User: What chemical problem does a binder face at this site on a bacterial ferredoxin?

Target sequence: MTTLTIQPSGTVFEAEAGSSLLAAIIAAGEKLVSKCGGEASCGACHVFVTEGRKGISRMTPAENAKLDTIIGVSSKSRLACQVKLGTEPVTVELLGALSGF

Starting minibinder: SNYMERLRKMRVIEKLLELSKEILDKLDPNDEKARIVRIQYERLKRDFYEVDDDEELAIVLKVVYNHAILVAKKFGLYQYLDKIEEIAAEQ

The predicted pose of the binder on its target:
């Protein structure tokens, strides 16, 4: 189990290690979707991982290529559908209008 | 060495952020996308000043570069593209 903190709502959710970040965010009751079915092709699940970045799965080439096309990416950017949680606490920031275009 | 490579990256990032500020200053202050891009720019600046990890610094360089290019293209400021590439070539 690991603690997932979701901003800006402040929701705290206990998630299974190895589970999808996108699935955990949805299970916590937050609105976040992947329009491409989790294939890293749409960018709809773009979030910032603000704490715990070292404990989550590494960025895939497909994820990296998609993020390179988005205005609004930062060094903290991930596509939640591509992220697997580890055992370390994680904080994510949902971006809303700042998710990029 | 690695120390000098880090300093070159930091200098390039600083120049790209400076040029990005110039680009943003030409955008309509009432345009909603321009307002969002200015907020994103301030976040990138903060991330740069907080980075202390060489892997993250390389990512910051890439995202700052991409942001400048994509913003210039998005708002039709194509006259900045050559300068962005010139700065990026300094490593």
């Amino acid at each position: 189990m690991t603690t997932l903190t979701i901003q800006p709502s402040g929701t705290v959710f206990e998630a299974e290690a190895g589970s999808s970040l996108l699935a955990a965010i949805i299970a916590a009751g937050e609105k976040l979707v992947s329009k491409c079915g989790g294939e890293a092709s749409c960018g709809a699940c773009h979030v910032f991982v603000t704490e715990g970045r070292k404990g989550i799965s590494r960025m895939t080439p497909a994820e990296n290529a998609k993020l390179d096309t988005i205005i609004g990416v930062s060094s903290k950017s991930r596509l939640a559908c591509q992220v697997k949680l580890g055992t370390e606490p994680v904080t994510v920031e949902l971006l809303g209008a700042l998710s990029g275009f | 060495s690695n120390y000098m490579e880090r300093l070159r990256k930091m200098r390039v990032i600083e120049k790209l952020l400076e040029l990005s500020k110039e680009i943003l200053d030409k955008l309509d202050p009432n345009d909603e996308k321009a307002r969002i891009v200015r907020i994103q720019y301030e976040r990138l600046k903060r991330d740069f000043y907080e980075v202390d990890d060489d892997e993250e610094l390389a990512i910051v360089l890439k995202v700052v570069y991409n942001h400048a290019i994509l913003v210039a293209k998005k708002f039709g400021l194509y006259q900045y593209l050559d300068k962005i590439e010139e700065i990026a070539a300094e490593q």

Model: It must cover exposed hydrophobic groups while satisfying the polar ones beside them. The target presents Ile71, Val73, Leu98 and Phe101 on loops, along with Ser74, Ser75 and charged residues such as Asp68 and Glu93. The binder meets them with helices 2 and 3. Every structure and binding outcome here comes from computation rather than experiment.

User: Taking the starting design as the reference, does K33R/I36V favour complex formation?

Model: It is predicted to disfavour it strongly. The binder's Lys33 and Ile36, on helix 2, both lie against the target's Phe101. The variant has no reliable placement, so neither change can be singled out.

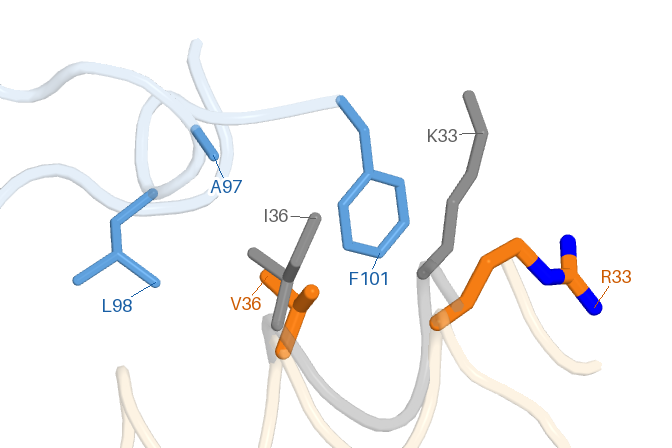
K33R/I36V near the target's Ala97, Leu98 and Phe101, with old side chains gray, new ones orange and target residues blue. Dashes in these pictures mark polar contacts in a single prediction; the description keeps to bonds found in a majority of the models.

User: Is I36L/L70Q a favourable change?

Model: No, it is predicted to be highly unfavourable. Leu70, on binder helix 3, covers the target's Thr69 and Ile71. Making it polar while reshaping Ile36 may spoil the hydrophobic fit, though the variant's position is uncertain.

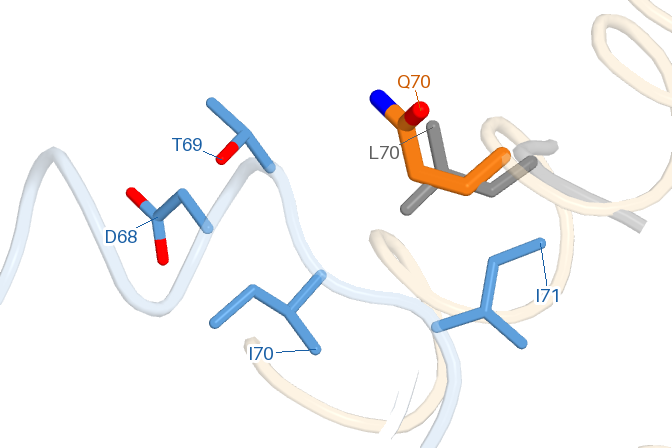
L70Q beside the target's Thr69 and Ile71.

User: With F48L/I59R, would binding stay the same?

Model: No, predicted binding increases, and this becomes the reference. On binder helix 3, Ile59 only rests against the target's Ser75. Arg59 also reaches the target's Met59 and hydrogen-bonds to the backbone of Ser75 and Ser77. The binder's Asp47 takes over hydrogen bonding to Ser75 from Glu56, and its Glu50 pairs with the target's Lys76. Arginine's reach and donor groups plausibly explain the gain, since binder position 48 makes no lasting contact, but the changes come together.

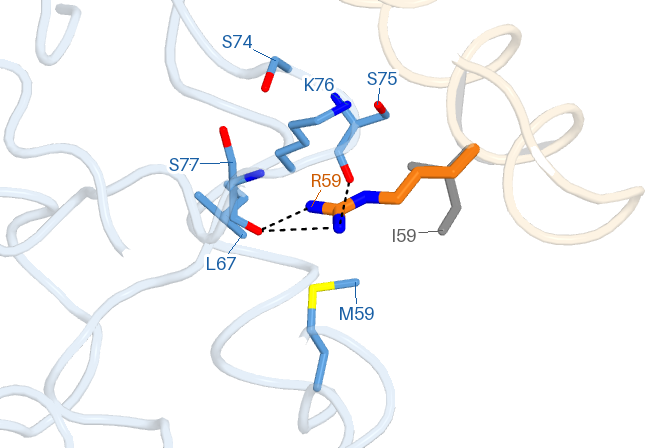
I59R near the target's Met59, Ser75 and Ser77.

User: Does K33D/V37L hold the target more firmly?

Model: No, far less firmly in the prediction. Both original helix 2 side chains touch the target's Phe101. An acid and a bulkier neighbour may disturb that seat, but no dependable complex emerges.

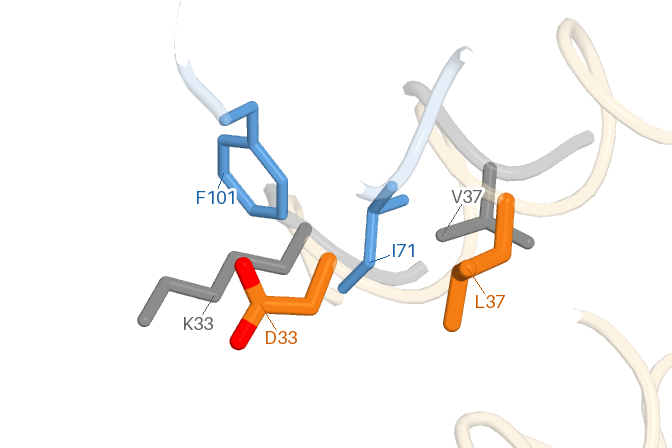
K33D/V37L near the target's Ile71 and Phe101.

User: Would binding suffer with E14R/Y65R?

Model: No, it is predicted to improve, so this becomes the reference, keeping F48L/I59R. Neither position, on binder helices 1 and 3, contacts the target consistently before or after. The binder's Gln40 gains packing with the target's Ile71, while its Asp47 loses hydrogen bonds to Ser75. These shifts do not clearly explain the gain.

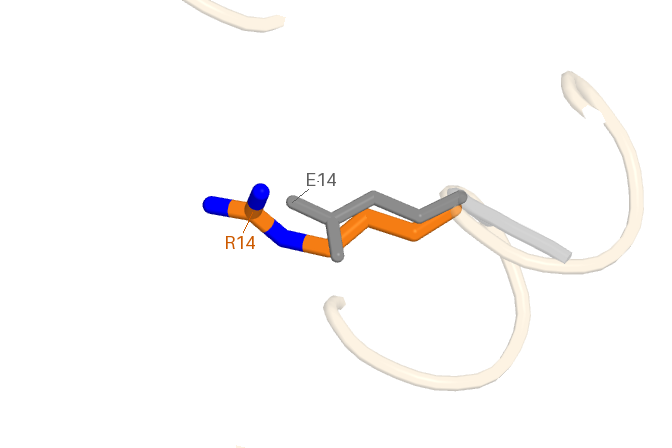
E14R, with no target residue close enough to draw.

User: Is the complex favoured by V60T/V63N?

Model: It is heavily disfavoured in the model. On binder helix 3, position 60 grazes the target's Ser75 either way. Asn63 keeps Val63's contacts with the target's Val73 and Ser74 and adds a hydrogen bond to the Ser74 backbone, but the binder's Arg59 lets go of Ser75 and Ser77. The new bond may not repay that loss and the cost of burying polar groups.

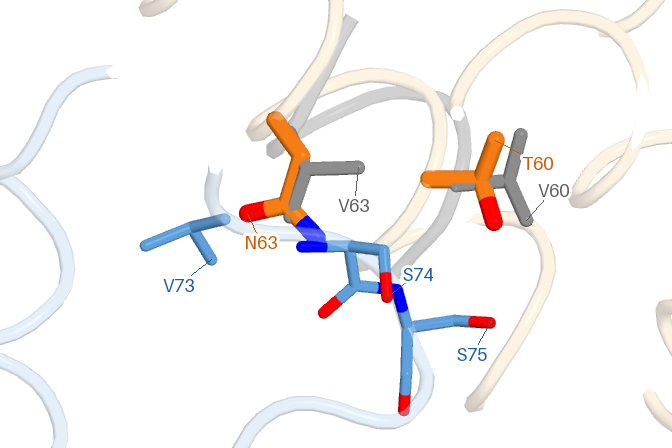
V60T/V63N beside the target's Val73, Ser74 and Ser75.

User: Is K33D/E90Q favourable?

Model: No, the prediction is unfavourable. The binder's Asp33 still touches the target's Phe101, but offers the ring less hydrocarbon than lysine does. Binder position 90, in a loop, has no regular contact either way.

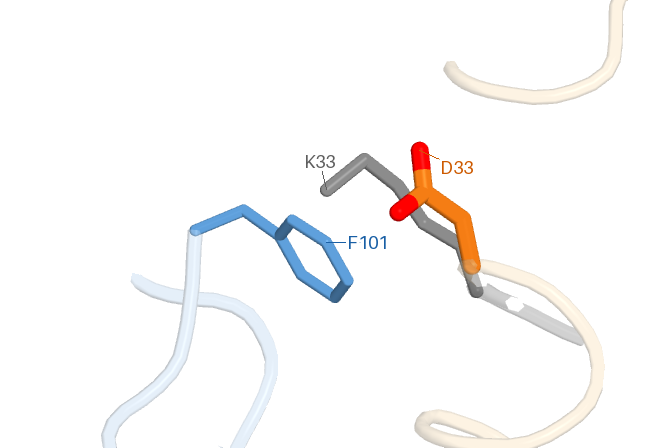
K33D beside the target's Phe101.

User: Would D25N/K33D leave binding unchanged?

Model: No, computed binding decreases. Position 25, on binder helix 1, stays out of the interface, and Asp33 again meets the target's Phe101. The shared aspartate is the likelier cause.

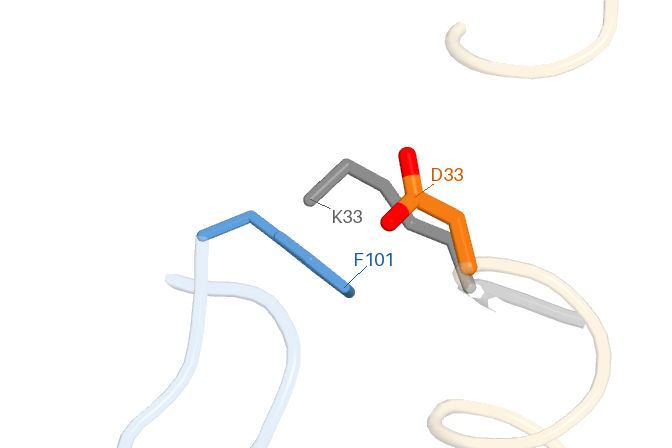
K33D with the target's Phe101.

User: Is the target held more firmly with K33D/K62R?

Model: No, less firmly by prediction. On binder helix 3, Arg62 preserves Lys62's salt bridge to the target's Asp68, while the binder's Leu44 slips off Ser74. With Asp33 also present, arginine's own effect is unclear.

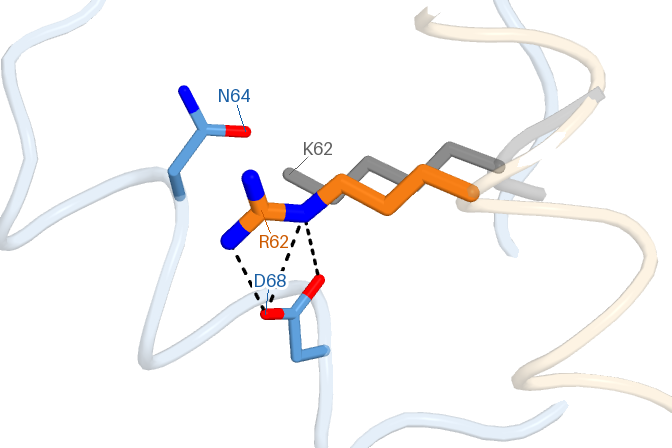
K62R near the target's Asn64 and Asp68.

User: Does K33D/D82E hurt binding?

Model: Yes, predicted binding suffers. Position 82, on binder helix 4, has no lasting target contact, and Asp33 still meets the target's Phe101. Similar losses with different partners implicate Asp33, though it never appears alone.

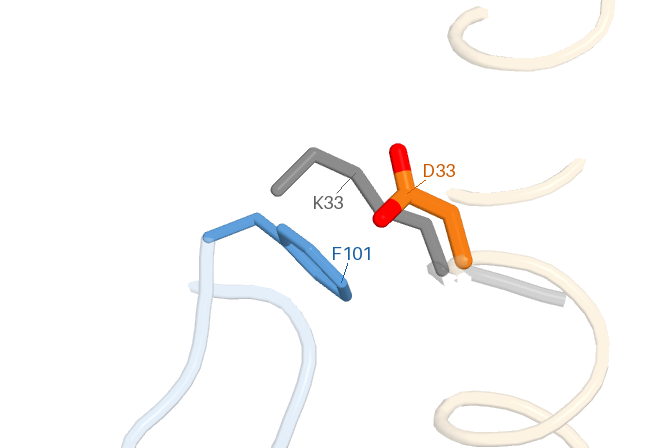
K33D against the target's Phe101.

User: Does K33D/V37L favour the complex now that the reference carries E14R/Y65R?

Model: It remains strongly disfavoured in the prediction, again without a settled position. The loss exceeds those of the other Asp33 variants, suggesting that leucine fits the target's Phe101 less well than the binder's Val37.

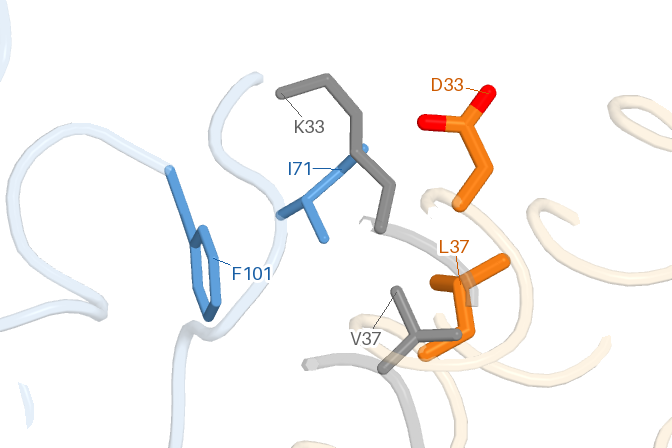
K33D/V37L beside the target's Ile71 and Phe101.

User: Is I39E/N66R a favourable pair?

Model: No, it is modelled as very unfavourable. Ile39, on binder helix 2, covers the target's Leu98, and Asn66, on helix 3, hydrogen-bonds to its Asp68. Charge against leucine is plausibly costly, but the variant's contacts cannot be trusted.

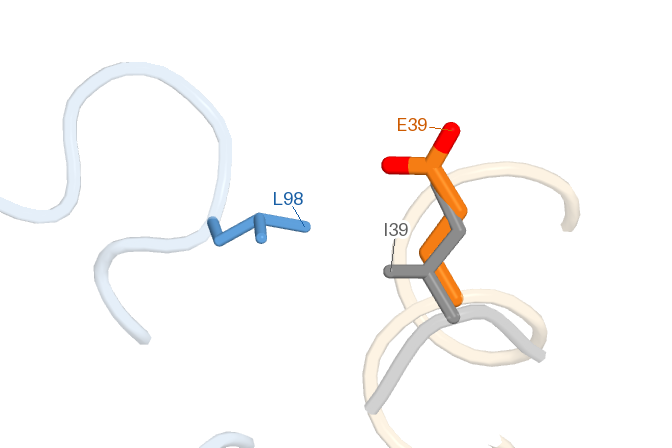
I39E beside the target's Leu98.

User: Would binding be the same with K33E/N66R?

Model: No, it is expected to fall sharply. The binder's Glu33 still touches the target's Phe101, and Arg66 bonds to the backbone of its Asp68 without forming a salt bridge. The binder's Glu55 also loses its pairing with the target's Arg58. Arginine may be too long for Asn66's place.

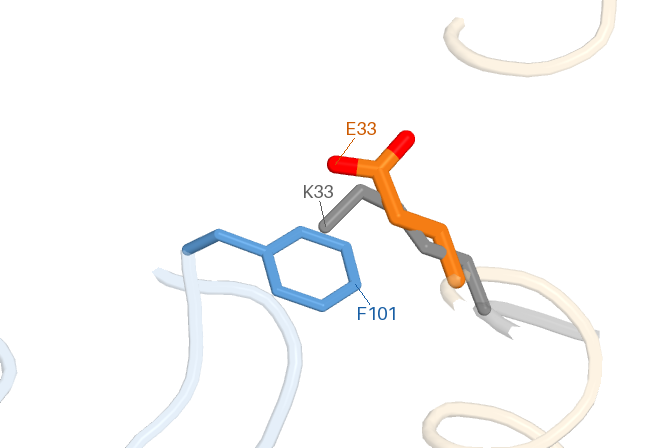
K33E beside the target's Phe101.

User: Does Q40L/D47M give a firmer hold?

Model: No, the predicted hold is much weaker. On binder helix 2, Leu40 keeps Gln40's contacts with the target's Ile71 and Gly72 and adds Leu98. Met47 rests on the target's Ser74, where Asp47 only brushes Ser74 to Lys76, and the binder's Leu44 loses Ser74. Perhaps these positions need polar groups, but the contacts leave so large a loss unexplained.

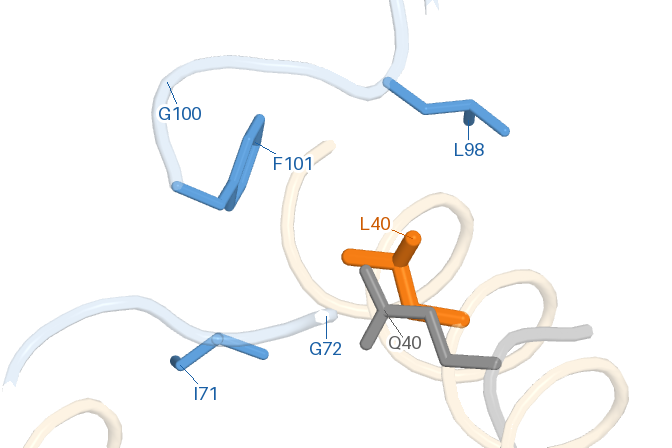
Q40L near the target's Ile71, Gly72 and Leu98.

User: Would R43T/E56K harm binding?

Model: Yes, severely in the prediction. Arg43, on binder helix 2, lies against the target's Phe48 and pairs with its Glu93. Glu56, on helix 3, pairs with the target's Arg53. The changes remove one charge and reverse the other, probably breaking both salt bridges, and no convincing complex results.

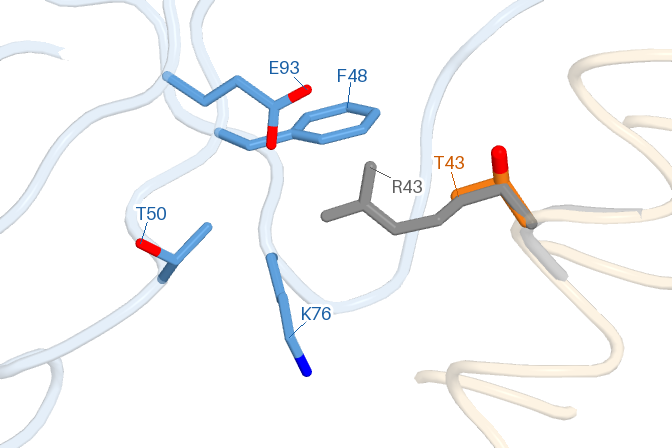
R43T near the target's Phe48 and Glu93, with the variant overlaid on the earlier design's pose.

User: Is complex formation favoured by K33E/L48F?

Model: It is predicted to be disfavoured. The binder's restored Phe48 makes no regular contact, and Glu33 still meets the target's Phe101. This resembles the Asp33 results, and the milder loss than with K33E/N66R casts suspicion on Arg66.

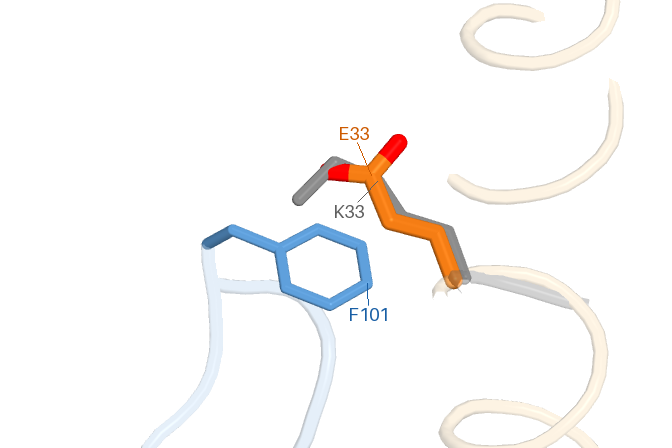
K33E with the target's Phe101.

User: Is K33L/R59Q favourable?

Model: No, it is computed to be markedly unfavourable. The binder's Leu33 keeps touching the target's Phe101, but Val37 loses it. Gln59 retains only packing with the target's Ser75, giving up Met59 and Arg59's backbone bonds. That fits a need for arginine's reach, though Leu33 may contribute.

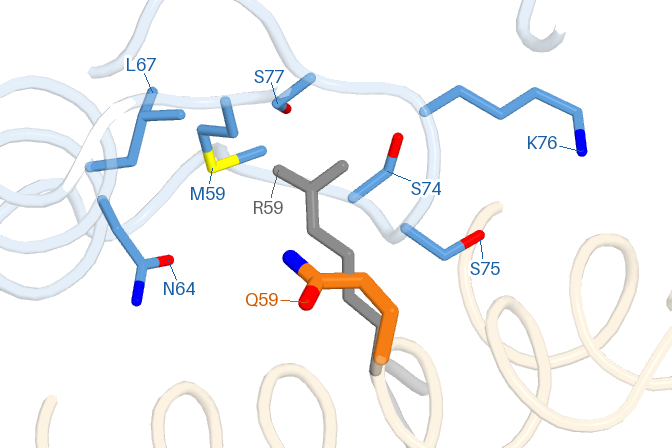
R59Q near the target's Met59, Ser75 and Ser77.

User: Would E50A/K62L leave binding as it is?

Model: No, predicted binding drops steeply, with no reliable placement. Glu50, on binder helix 2, now only skims the target's Lys76, so the likelier cause is that leucine cannot replace Lys62's salt bridge to the target's Asp68.

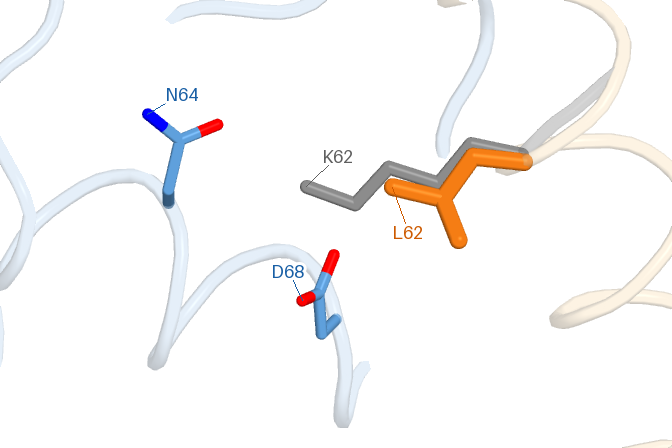
K62L near the target's Asn64 and Asp68, with the variant overlaid on the earlier design's pose.

User: Is the target bound more firmly with R59I/V63F?

Model: No, far less firmly in the model. The binder's Ile59 cannot supply arginine's hydrogen bonds, and Phe63 may crowd the target's Val73 and Ser74, where valine fits. The variant's position is too uncertain to confirm either idea.

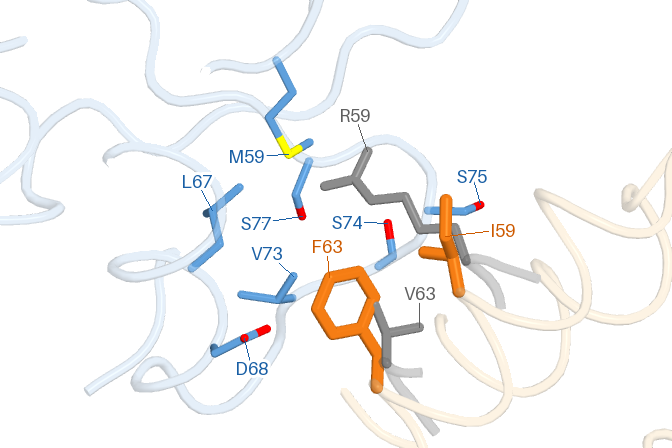
R59I/V63F near the target's Met59, Val73, Ser74 and Ser75.

User: Which design is best overall?

Model: The reference carrying E14R/F48L/I59R/Y65R, which is predicted to bind far better than the start through a confidently modelled interface.

Its sequence is SNYMERLRKMRVIRKLLELSKEILDKLDPNDEKARIVRIQYERLKRDLYEVDDDEELARVLKVVRNHAILVAKKFGLYQYLDKIEEIAAEQ

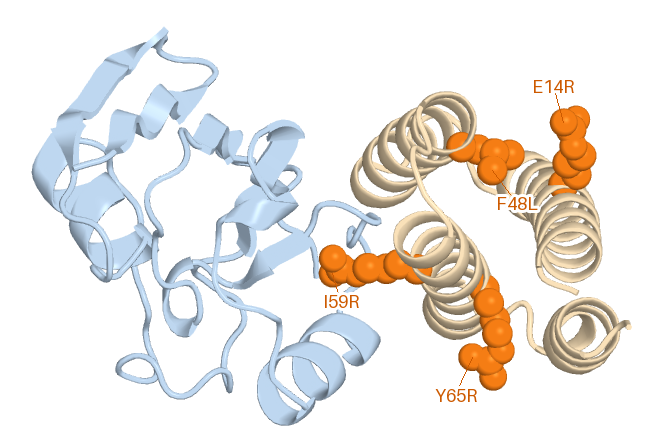
The whole final complex, with the target pale blue, the binder pale orange and the side chains that differ from the start as orange spheres.

User: What does this target want from a binder?

Model: The predictions favour a fitted hydrophobic patch with matching polar groups around it, although paired changes make each preference an inference. The binder's Lys33, Ile36, Val37, Ile39, Leu70 and Lys74 cover the target's Ile71, Leu98 and Phe101, while its compact Val63 sits against Val73 and Ser74.

At binder position 59, they favour arginine, a long donor that reaches the target backbone at Ser75 and Ser77. They also favour keeping the binder's Arg43 opposite Glu93, Glu56 opposite Arg53, and Lys62 and Asn66 opposite Asp68. Arg14, Leu48 and Arg65 accompany predicted gains without lasting contacts of their own.

They argue against acids at binder position 33, reshaping 36 or 37, polar groups at 39, 63 or 70, bulk at 63 or 66, making 40 and 47 both hydrophobic, and removing the charges that form those salt bridges.